Substitutions in a minibinder against a mycobacterial YCII-related domain

The site on this YCII-related domain-containing protein from Mycobacteriaceae posed a mixed chemical problem. Leucine, alanine and proline offered nonpolar surface, but charged side chains lay among them and a glycine-rich loop exposed polar backbone. A binder had to cover the nonpolar parts without leaving the polar groups stranded.

Target sequence: MTRYLIECTIDETRLELLAAKRAEHYEFLIAHRDQIVFGGPARAEEGGPPQTMVMVVEVASTQEARRFIADEPYNRSGSFSKVAVRPWSQVIPELTSRSLQTTLESARSAEGGSGE

Starting binder, 72 residues: SSLSPGATPAQRAPEAGLQALIRQLEAELEAARLDRRRSKHLIFVLEVGRREYEATGSAARTLRAIFNHIDV

Structure prediction before any mutation:
Amino acid sequence: MTRYLIECTIDETRLELLAAKRAEHYEFLIAHRDQIVFGGPARAEEGGPPQTMVMVVEVASTQEARRFIADEPYNRSGSFSKVAVRPWSQVIPELTSRSLQTTLESARSAEGGSGE
Amino acid sequence: SSLSPGATPAQRAPEAGLQALIRQLEAELEAARLDRRRSKHLIFVLEVGRREYEATGSAARTLRAIFNHIDV
């Protein structure tokens, strides 16, 4: 399983499509809750219009991440002017028992100095 | 200003979308009737929509005004 960043730019000229699909969108989120790490709208400013729907999902492949967003009701309705799907590496919070401190110590040792 | 006798498909889509969102927000308000903070917010959002539509007659502008205050 790999994590994918999905960024969907909202088309401000088609907000009626968002309005019409909002209930279906929330049903989609609930149905796929096990695949969604986090998500929500990003705005240019507090109290301003939503600009980008952002999600991080965990699926088996890039093809599965693209299928996930292809089935999403806002996207199917034509509400987005752009959709980007990229593999995403999580540094924090840590996904394993290995800490940021342990990673730093390893990097310092690799610089060739004596660790005595 | 002069208007065509009937709305075009392009004009009807924003009106239909606005009506769908208003129905959804009204249903959310009824479901939130015992949650003072959520109810107050939804009443505010519906009032924003009513005032904008009253002022402009534009479903598209009304949708933008509402979406300033709700998540997508």

Nothing was measured in the laboratory: every structure was computed, and every effect was judged from the predicted interface. Each step was built on the baseline, the best design up to that point. All substitutions were in the binder, which initially met the target with its first helix, its third helix and its C-terminal tail.

Step 1. A20L with N68S improved predicted affinity for the target. In the first helix, alanine had only grazed target A19 and A20, whereas leucine packed against target A20. In the third helix, serine kept the contact that asparagine had made with target G48. Binder R64 also gained packing on target P49, while binder D71 left target P41. Fuller nonpolar coverage by leucine was a plausible cause, though the substitutions were not separated. Both were carried forward.

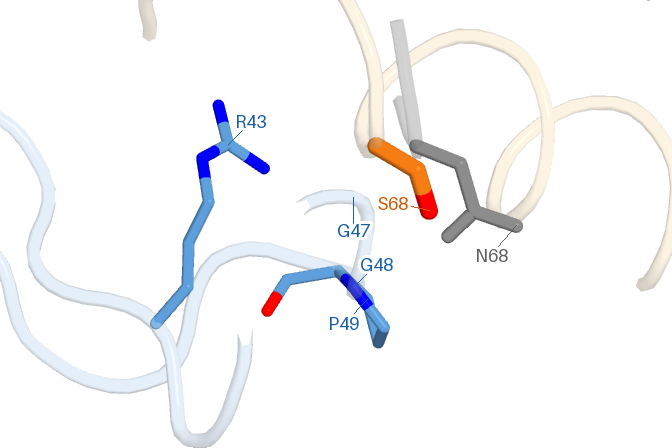
N68S beside target R43 and G47 to P49, with the old side chain gray, the new one orange and target residues blue. These views use one predicted model apiece and draw its polar contacts as dashes; the text counts only contacts that most of the models share.

Step 2. Relative to the baseline, A13Y with L21Y gave a far poorer predicted binder. Both lay in the first helix. Y13 lost the contact of alanine with target E16, while Y21 packed on target A19 and R22, which leucine had only brushed. Binder D71 gained contacts with target P41 and R43, but binder Q24 and I70 lost hydrogen bonds and binder F67 left target L15. The bulky ring at 21 may have shifted the binder on the site. The pair was discarded.

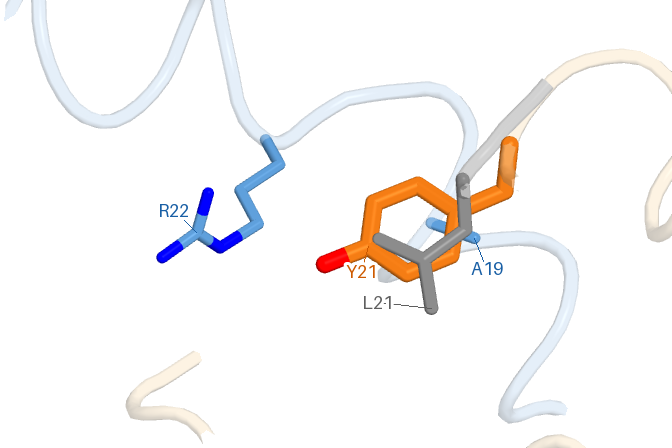
L21Y with target A19 and R22.

Step 3. The L20N, L63F variant probably bound the target less well. Polar asparagine retained little of the packing on target A20. In the third helix, phenylalanine kept the contacts of leucine with target L15 and E16 and extended to A19. The tail gained contacts, but binder R64 lost its salt bridge to target E12 and its packing on target L15 and P49. Either weaker coverage at 20 or crowding at 63 could have been responsible, and neither substitution was kept.

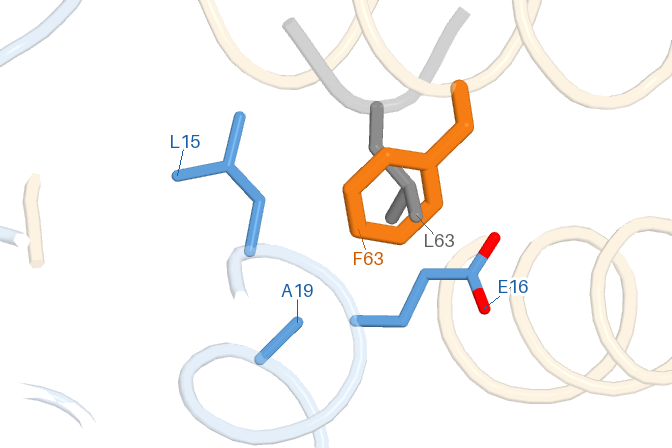
L63F with target L15, E16 and A19.

Step 4. With A13L, F67H, S68I and D71E, predicted engagement of the target was severely impaired. No reliable pose emerged, so new contacts could not be assigned. In the baseline, binder F67 lay against target L15, L18, A19 and P50, a nonpolar patch that would be expected to suit the more polar histidine poorly. However, A13 had also contacted target E16, S68 target G48, and D71 target R22, so the loss could not be traced to one position. The baseline stood.

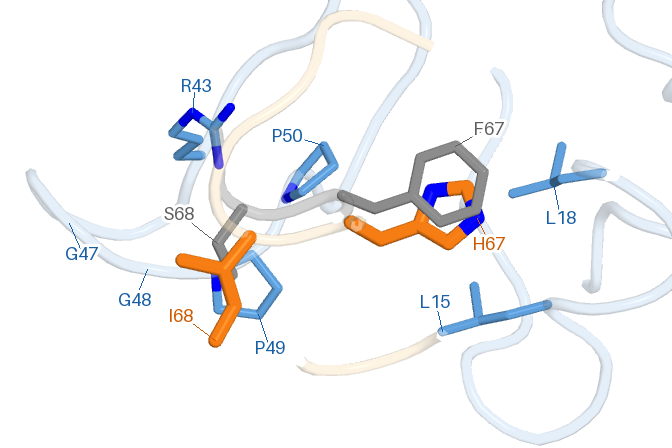
F67H and S68I with target L15, L18, R43 and G47 to P50.

Step 5. E28P with I70V was expected to lower affinity sharply. Proline removed the salt bridge from binder E28 to target R22 and made no lasting contact of its own. In the tail, valine preserved the backbone hydrogen bond of I70 to target R43. Proline seemed the likelier cause, since it lacks the amide hydrogen needed within a helix and could have distorted the first one. Both were rejected.

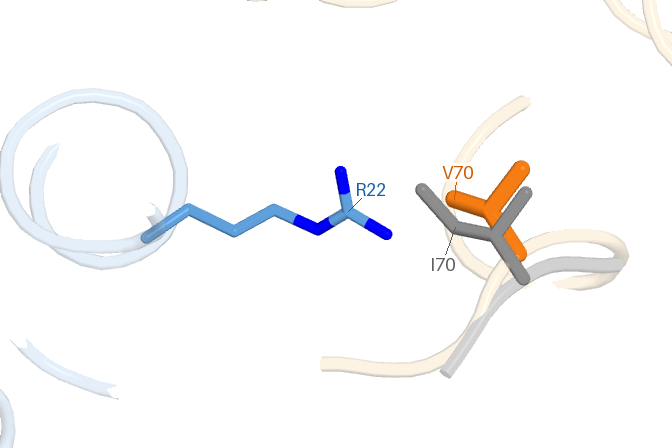
I70V with target R22.

Step 6. R64Q with F67V weakened predicted affinity. Glutamine still packed on target L15 and P49 but, being uncharged, lost the salt bridge to target E12. Valine kept target L15 and P50 and the backbone hydrogen bond to target R43, yet no longer reached target L18 or A19. The smaller side chain thus covered only part of the nonpolar patch, a likely cost that could not be separated from the loss of charge. The baseline was retained.

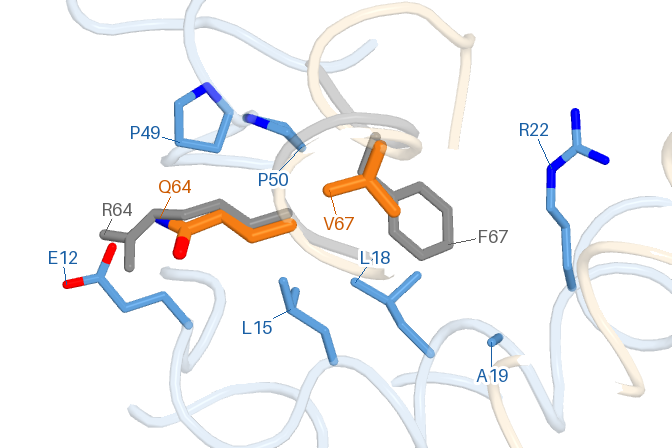
F67V and R64Q with target E12, L15, L18, A19, P49 and P50.

Step 7. Compared with the baseline, E28R, L63I, R64Y and V72I together made a much poorer predicted binder. R28 placed a positive charge close to target R22, where there had been a salt bridge. Y64 exchanged the salt bridge to target E12 for packing. I63 kept target L15 and E16, although binder F67 lost target L15. At the C-terminus, I72 gained packing on target M53 and Y74 but gave up target L18 and a backbone hydrogen bond to target H25. Charge repulsion offered the simplest explanation, without excluding the others. None was kept.

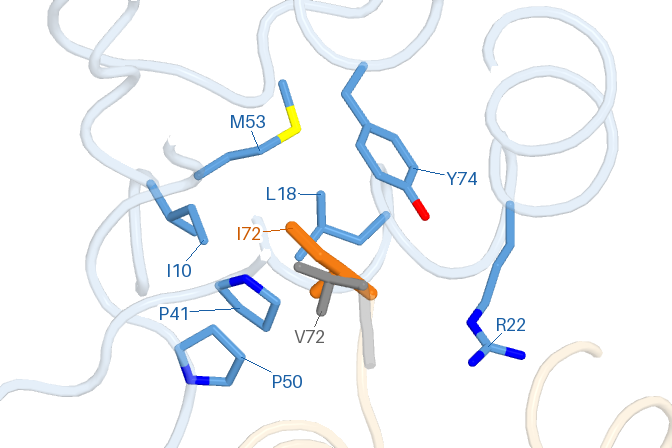
V72I with target I10, L18, P41, P50, M53 and Y74.

Step 8. The G17H, E28W variant was predicted to bind far worse. The complex could not be modelled with confidence. Binder G17 had lightly touched target E16 and A19, so there may have been little room for a histidine ring. Tryptophan at 28 also removed the charge that had paired with target R22. These first-helix substitutions were both dropped.

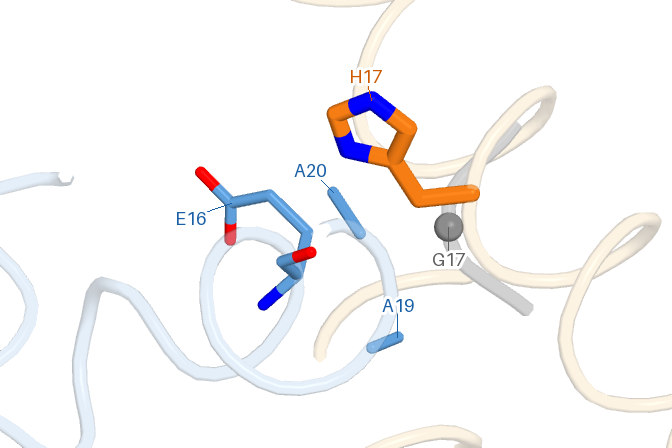
G17H with target E16, A19 and A20.

Step 9. When the binder took on A13Y and S68I, its predicted engagement was roughly preserved. Y13 again lost contact with target E16. I68 moved from target G48 to G47 and P49 and made a backbone hydrogen bond to target R43. Other contacts were traded: binder L63 gained target A19, for example, while binder R64 and F67 left target L15. The tolerance of Y13 here pointed toward L21Y as the main liability in step 2, and that of I68 suggested it had not driven the loss in step 4. The baseline was unchanged.

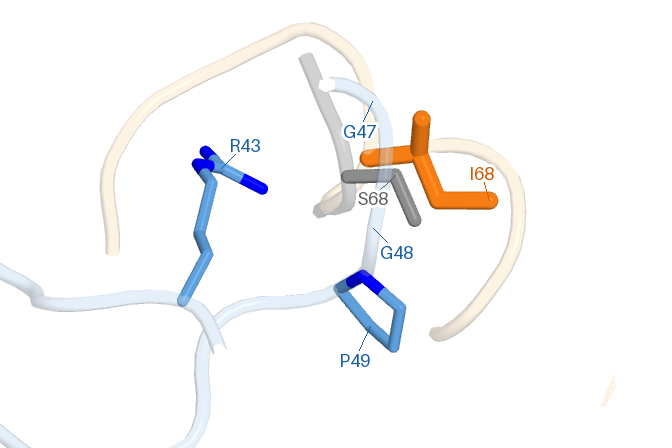
S68I with target R43 and G47 to P49.

Step 10. L63G with R64Y was expected to reduce affinity greatly. No dependable pose was obtained. Glycine removed the side chain that had packed on target L15 and E16, and its flexibility may have loosened the third helix. Tyrosine removed the charge facing target E12. R64Y had also been part of the large loss in step 7, so glycine could not be blamed alone. The pair was set aside.

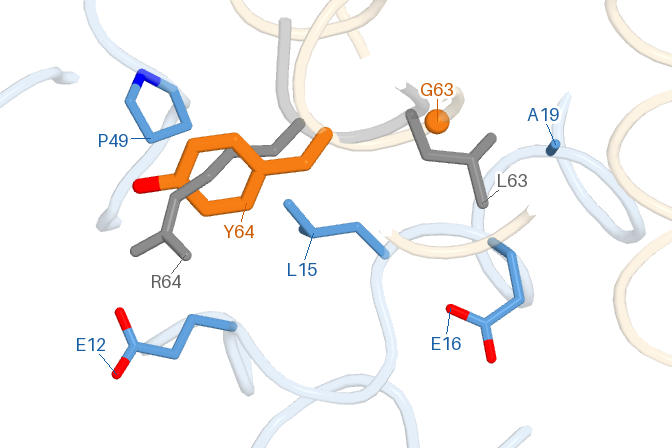
R64Y and L63G with target E12, L15, E16, A19 and P49.

Step 11. L20I with S68L left predicted affinity about as it was. Isoleucine packed on target A20 just as leucine had. L68 kept target G48 and added P49, along with a backbone hydrogen bond to target R43. Binder R64 lost target P49, binder F67 lost target L18, and binder Q24 switched its hydrogen bond from target A19 to R22. As in step 9, a larger side chain at 68 appeared to redistribute contacts without net benefit. Neither substitution was adopted.

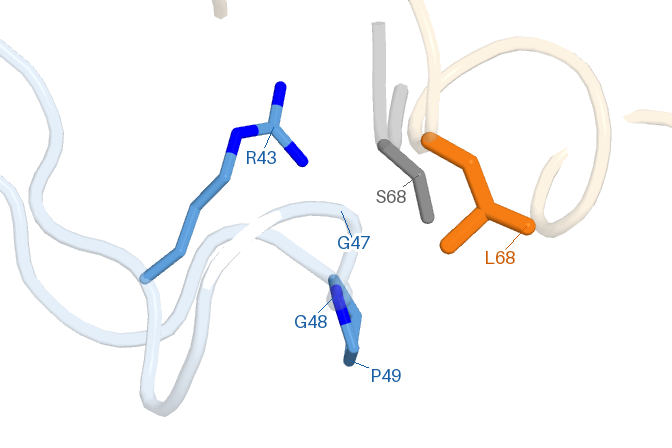
S68L with target R43 and G47 to P49.

Step 12. Relative to the baseline, A13T with E28D gave a roughly equivalent predicted binder. Threonine only skimmed target E16, on which alanine had packed. Aspartate, one methylene shorter than glutamate, scarcely reached target R22. The salt bridge therefore seemed dispensable when the negative charge remained, and the large losses in steps 5, 7 and 8 probably involved more than breaking it. The baseline was kept.

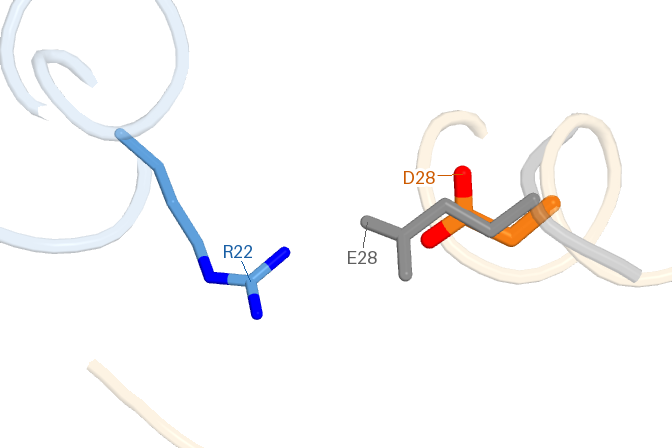
E28D with target R22.

Step 13. The P14A, R36E variant probably bound the target better. In the first helix, alanine touched target E16 less than proline had. Position 36, in the second helix, had no persistent target contact with either charge, and binder D71 lost its backbone hydrogen bond to target R22. The contacts did not explain the gain. Alanine may have favored the helix, or glutamate may have eased repulsion from binder R37 and R38. Both entered the baseline.

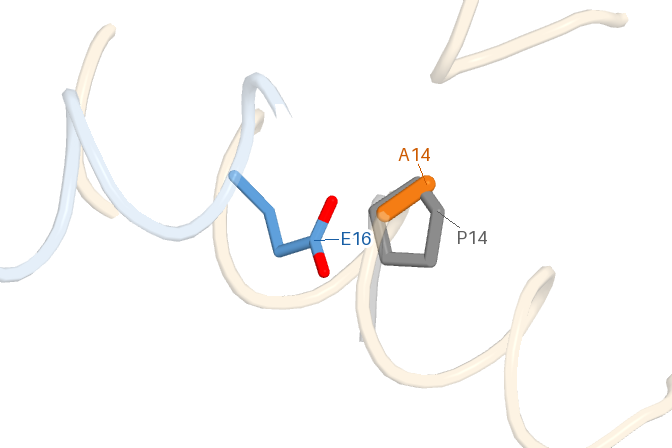
P14A with target E16.

Step 14. With L20V and L63N, modelled engagement was strongly impaired. The shorter valine only grazed target A19 and A20. Asparagine likewise made only marginal contact with target L15, E16 and A19, in place of firm leucine packing on the first two. Binder D71 regained its hydrogen bond to target R22, evidently without compensating. The result was consistent with a need for leucine-sized nonpolar side chains at one or both positions. Both leucines were retained.

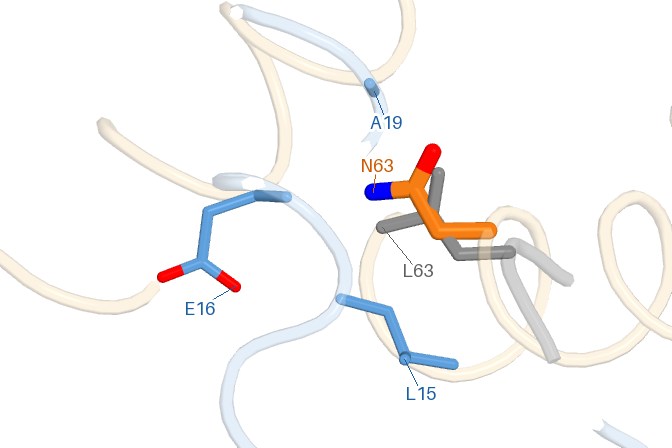
L63N with target L15, E16 and A19.

Step 15. G6D, L34G, R51K and A59G together were expected to raise affinity. Positions 6 and 34 lay in loops, 51 in the second helix and 59 in the third. None made a sustained target contact before or after, so the interface offered no explanation. An indirect effect on the binder's conformation was possible. All four were carried forward.

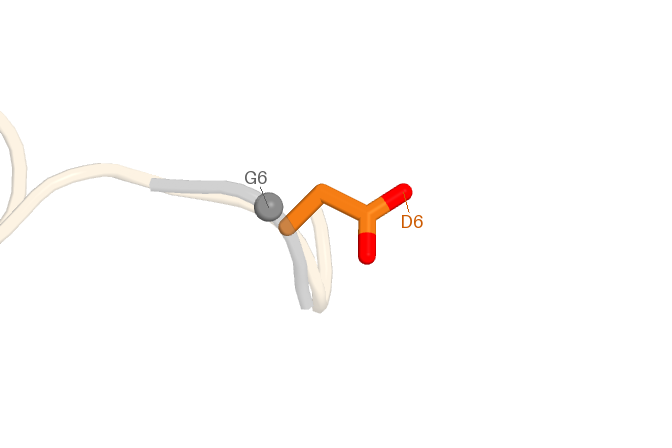
G6D, with no target residue near enough to be drawn.

Step 16. A14R with G17A weakened predicted affinity. Both first-helix positions had been only lightly in touch with the target. Now both packed on target E16, and R14 also formed a salt bridge with it. Binder L21 gained target A19, but binder A13 lost target E16, binder Q24 lost its hydrogen bond to the backbone of target A19, and binder V72 left target M53. The added bulk may have displaced the helix, outweighing the new charge pair. The baseline stood.

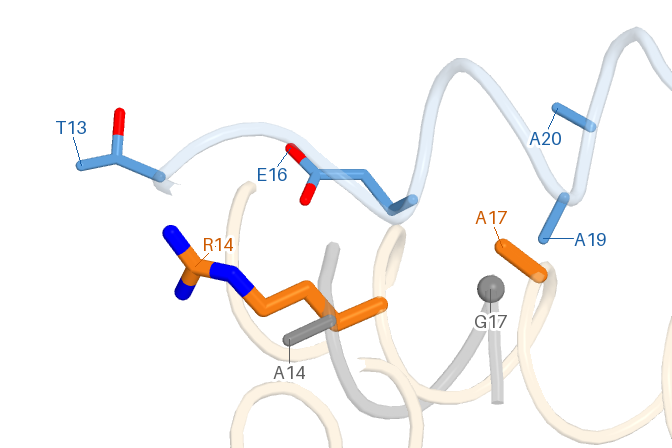
G17A and A14R with target T13, E16, A19 and A20.

The best design was the one from step 15, carrying G6D, P14A, A20L, L34G, R36E, R51K, A59G and N68S. Its interface was modelled with confidence, and it was predicted to bind far better than the starting design.

Final binder: SSLSPDATPAQRAAEAGLQLLIRQLEAELEAARGDERRSKHLIFVLEVGRKEYEATGSGARTLRAIFSHIDV

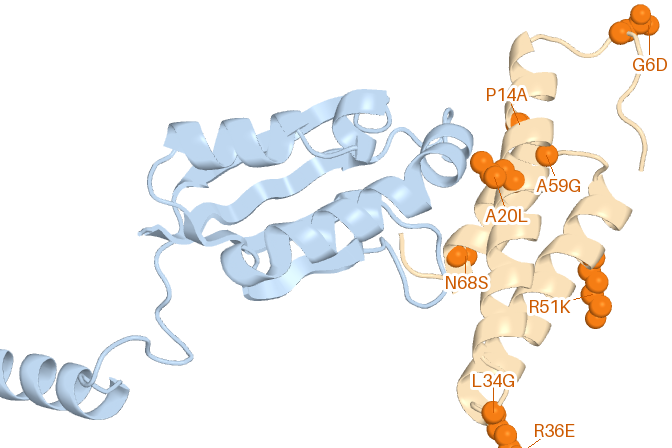
The whole final complex, with the target pale blue, the binder pale orange and side chains differing from the start shown as orange spheres.

Overall, the predictions favored nonpolar coverage of the target's helical face and the neighboring prolines, although no substitution was tested alone. Binder F67 spanned target L15, L18, A19 and P50, binder L63 covered target L15 and E16, and binder V72 sat among target L18, P41, P50 and M53. Leucine or isoleucine suited binder position 20, against target A20. Arginine was favored at 64, packing on target L15 and P49, though its salt bridge to target E12 did not persist in the final model. The polar contacts came from an acidic residue at binder 28 facing target R22, binder Q24 bonding to the backbone of target A19, and the backbone of binder 67, 68 and 70 bonding to target R43. Positions 13 and 68 tolerated varied side chains.

The predictions disfavored designs with smaller or more polar residues at binder 20, 63 or 67, loss of arginine at 64, or proline, tryptophan or a positive charge at 28. They also argued against added bulk at 17 and 21, where new contacts, when they could be modelled, came at the expense of existing ones.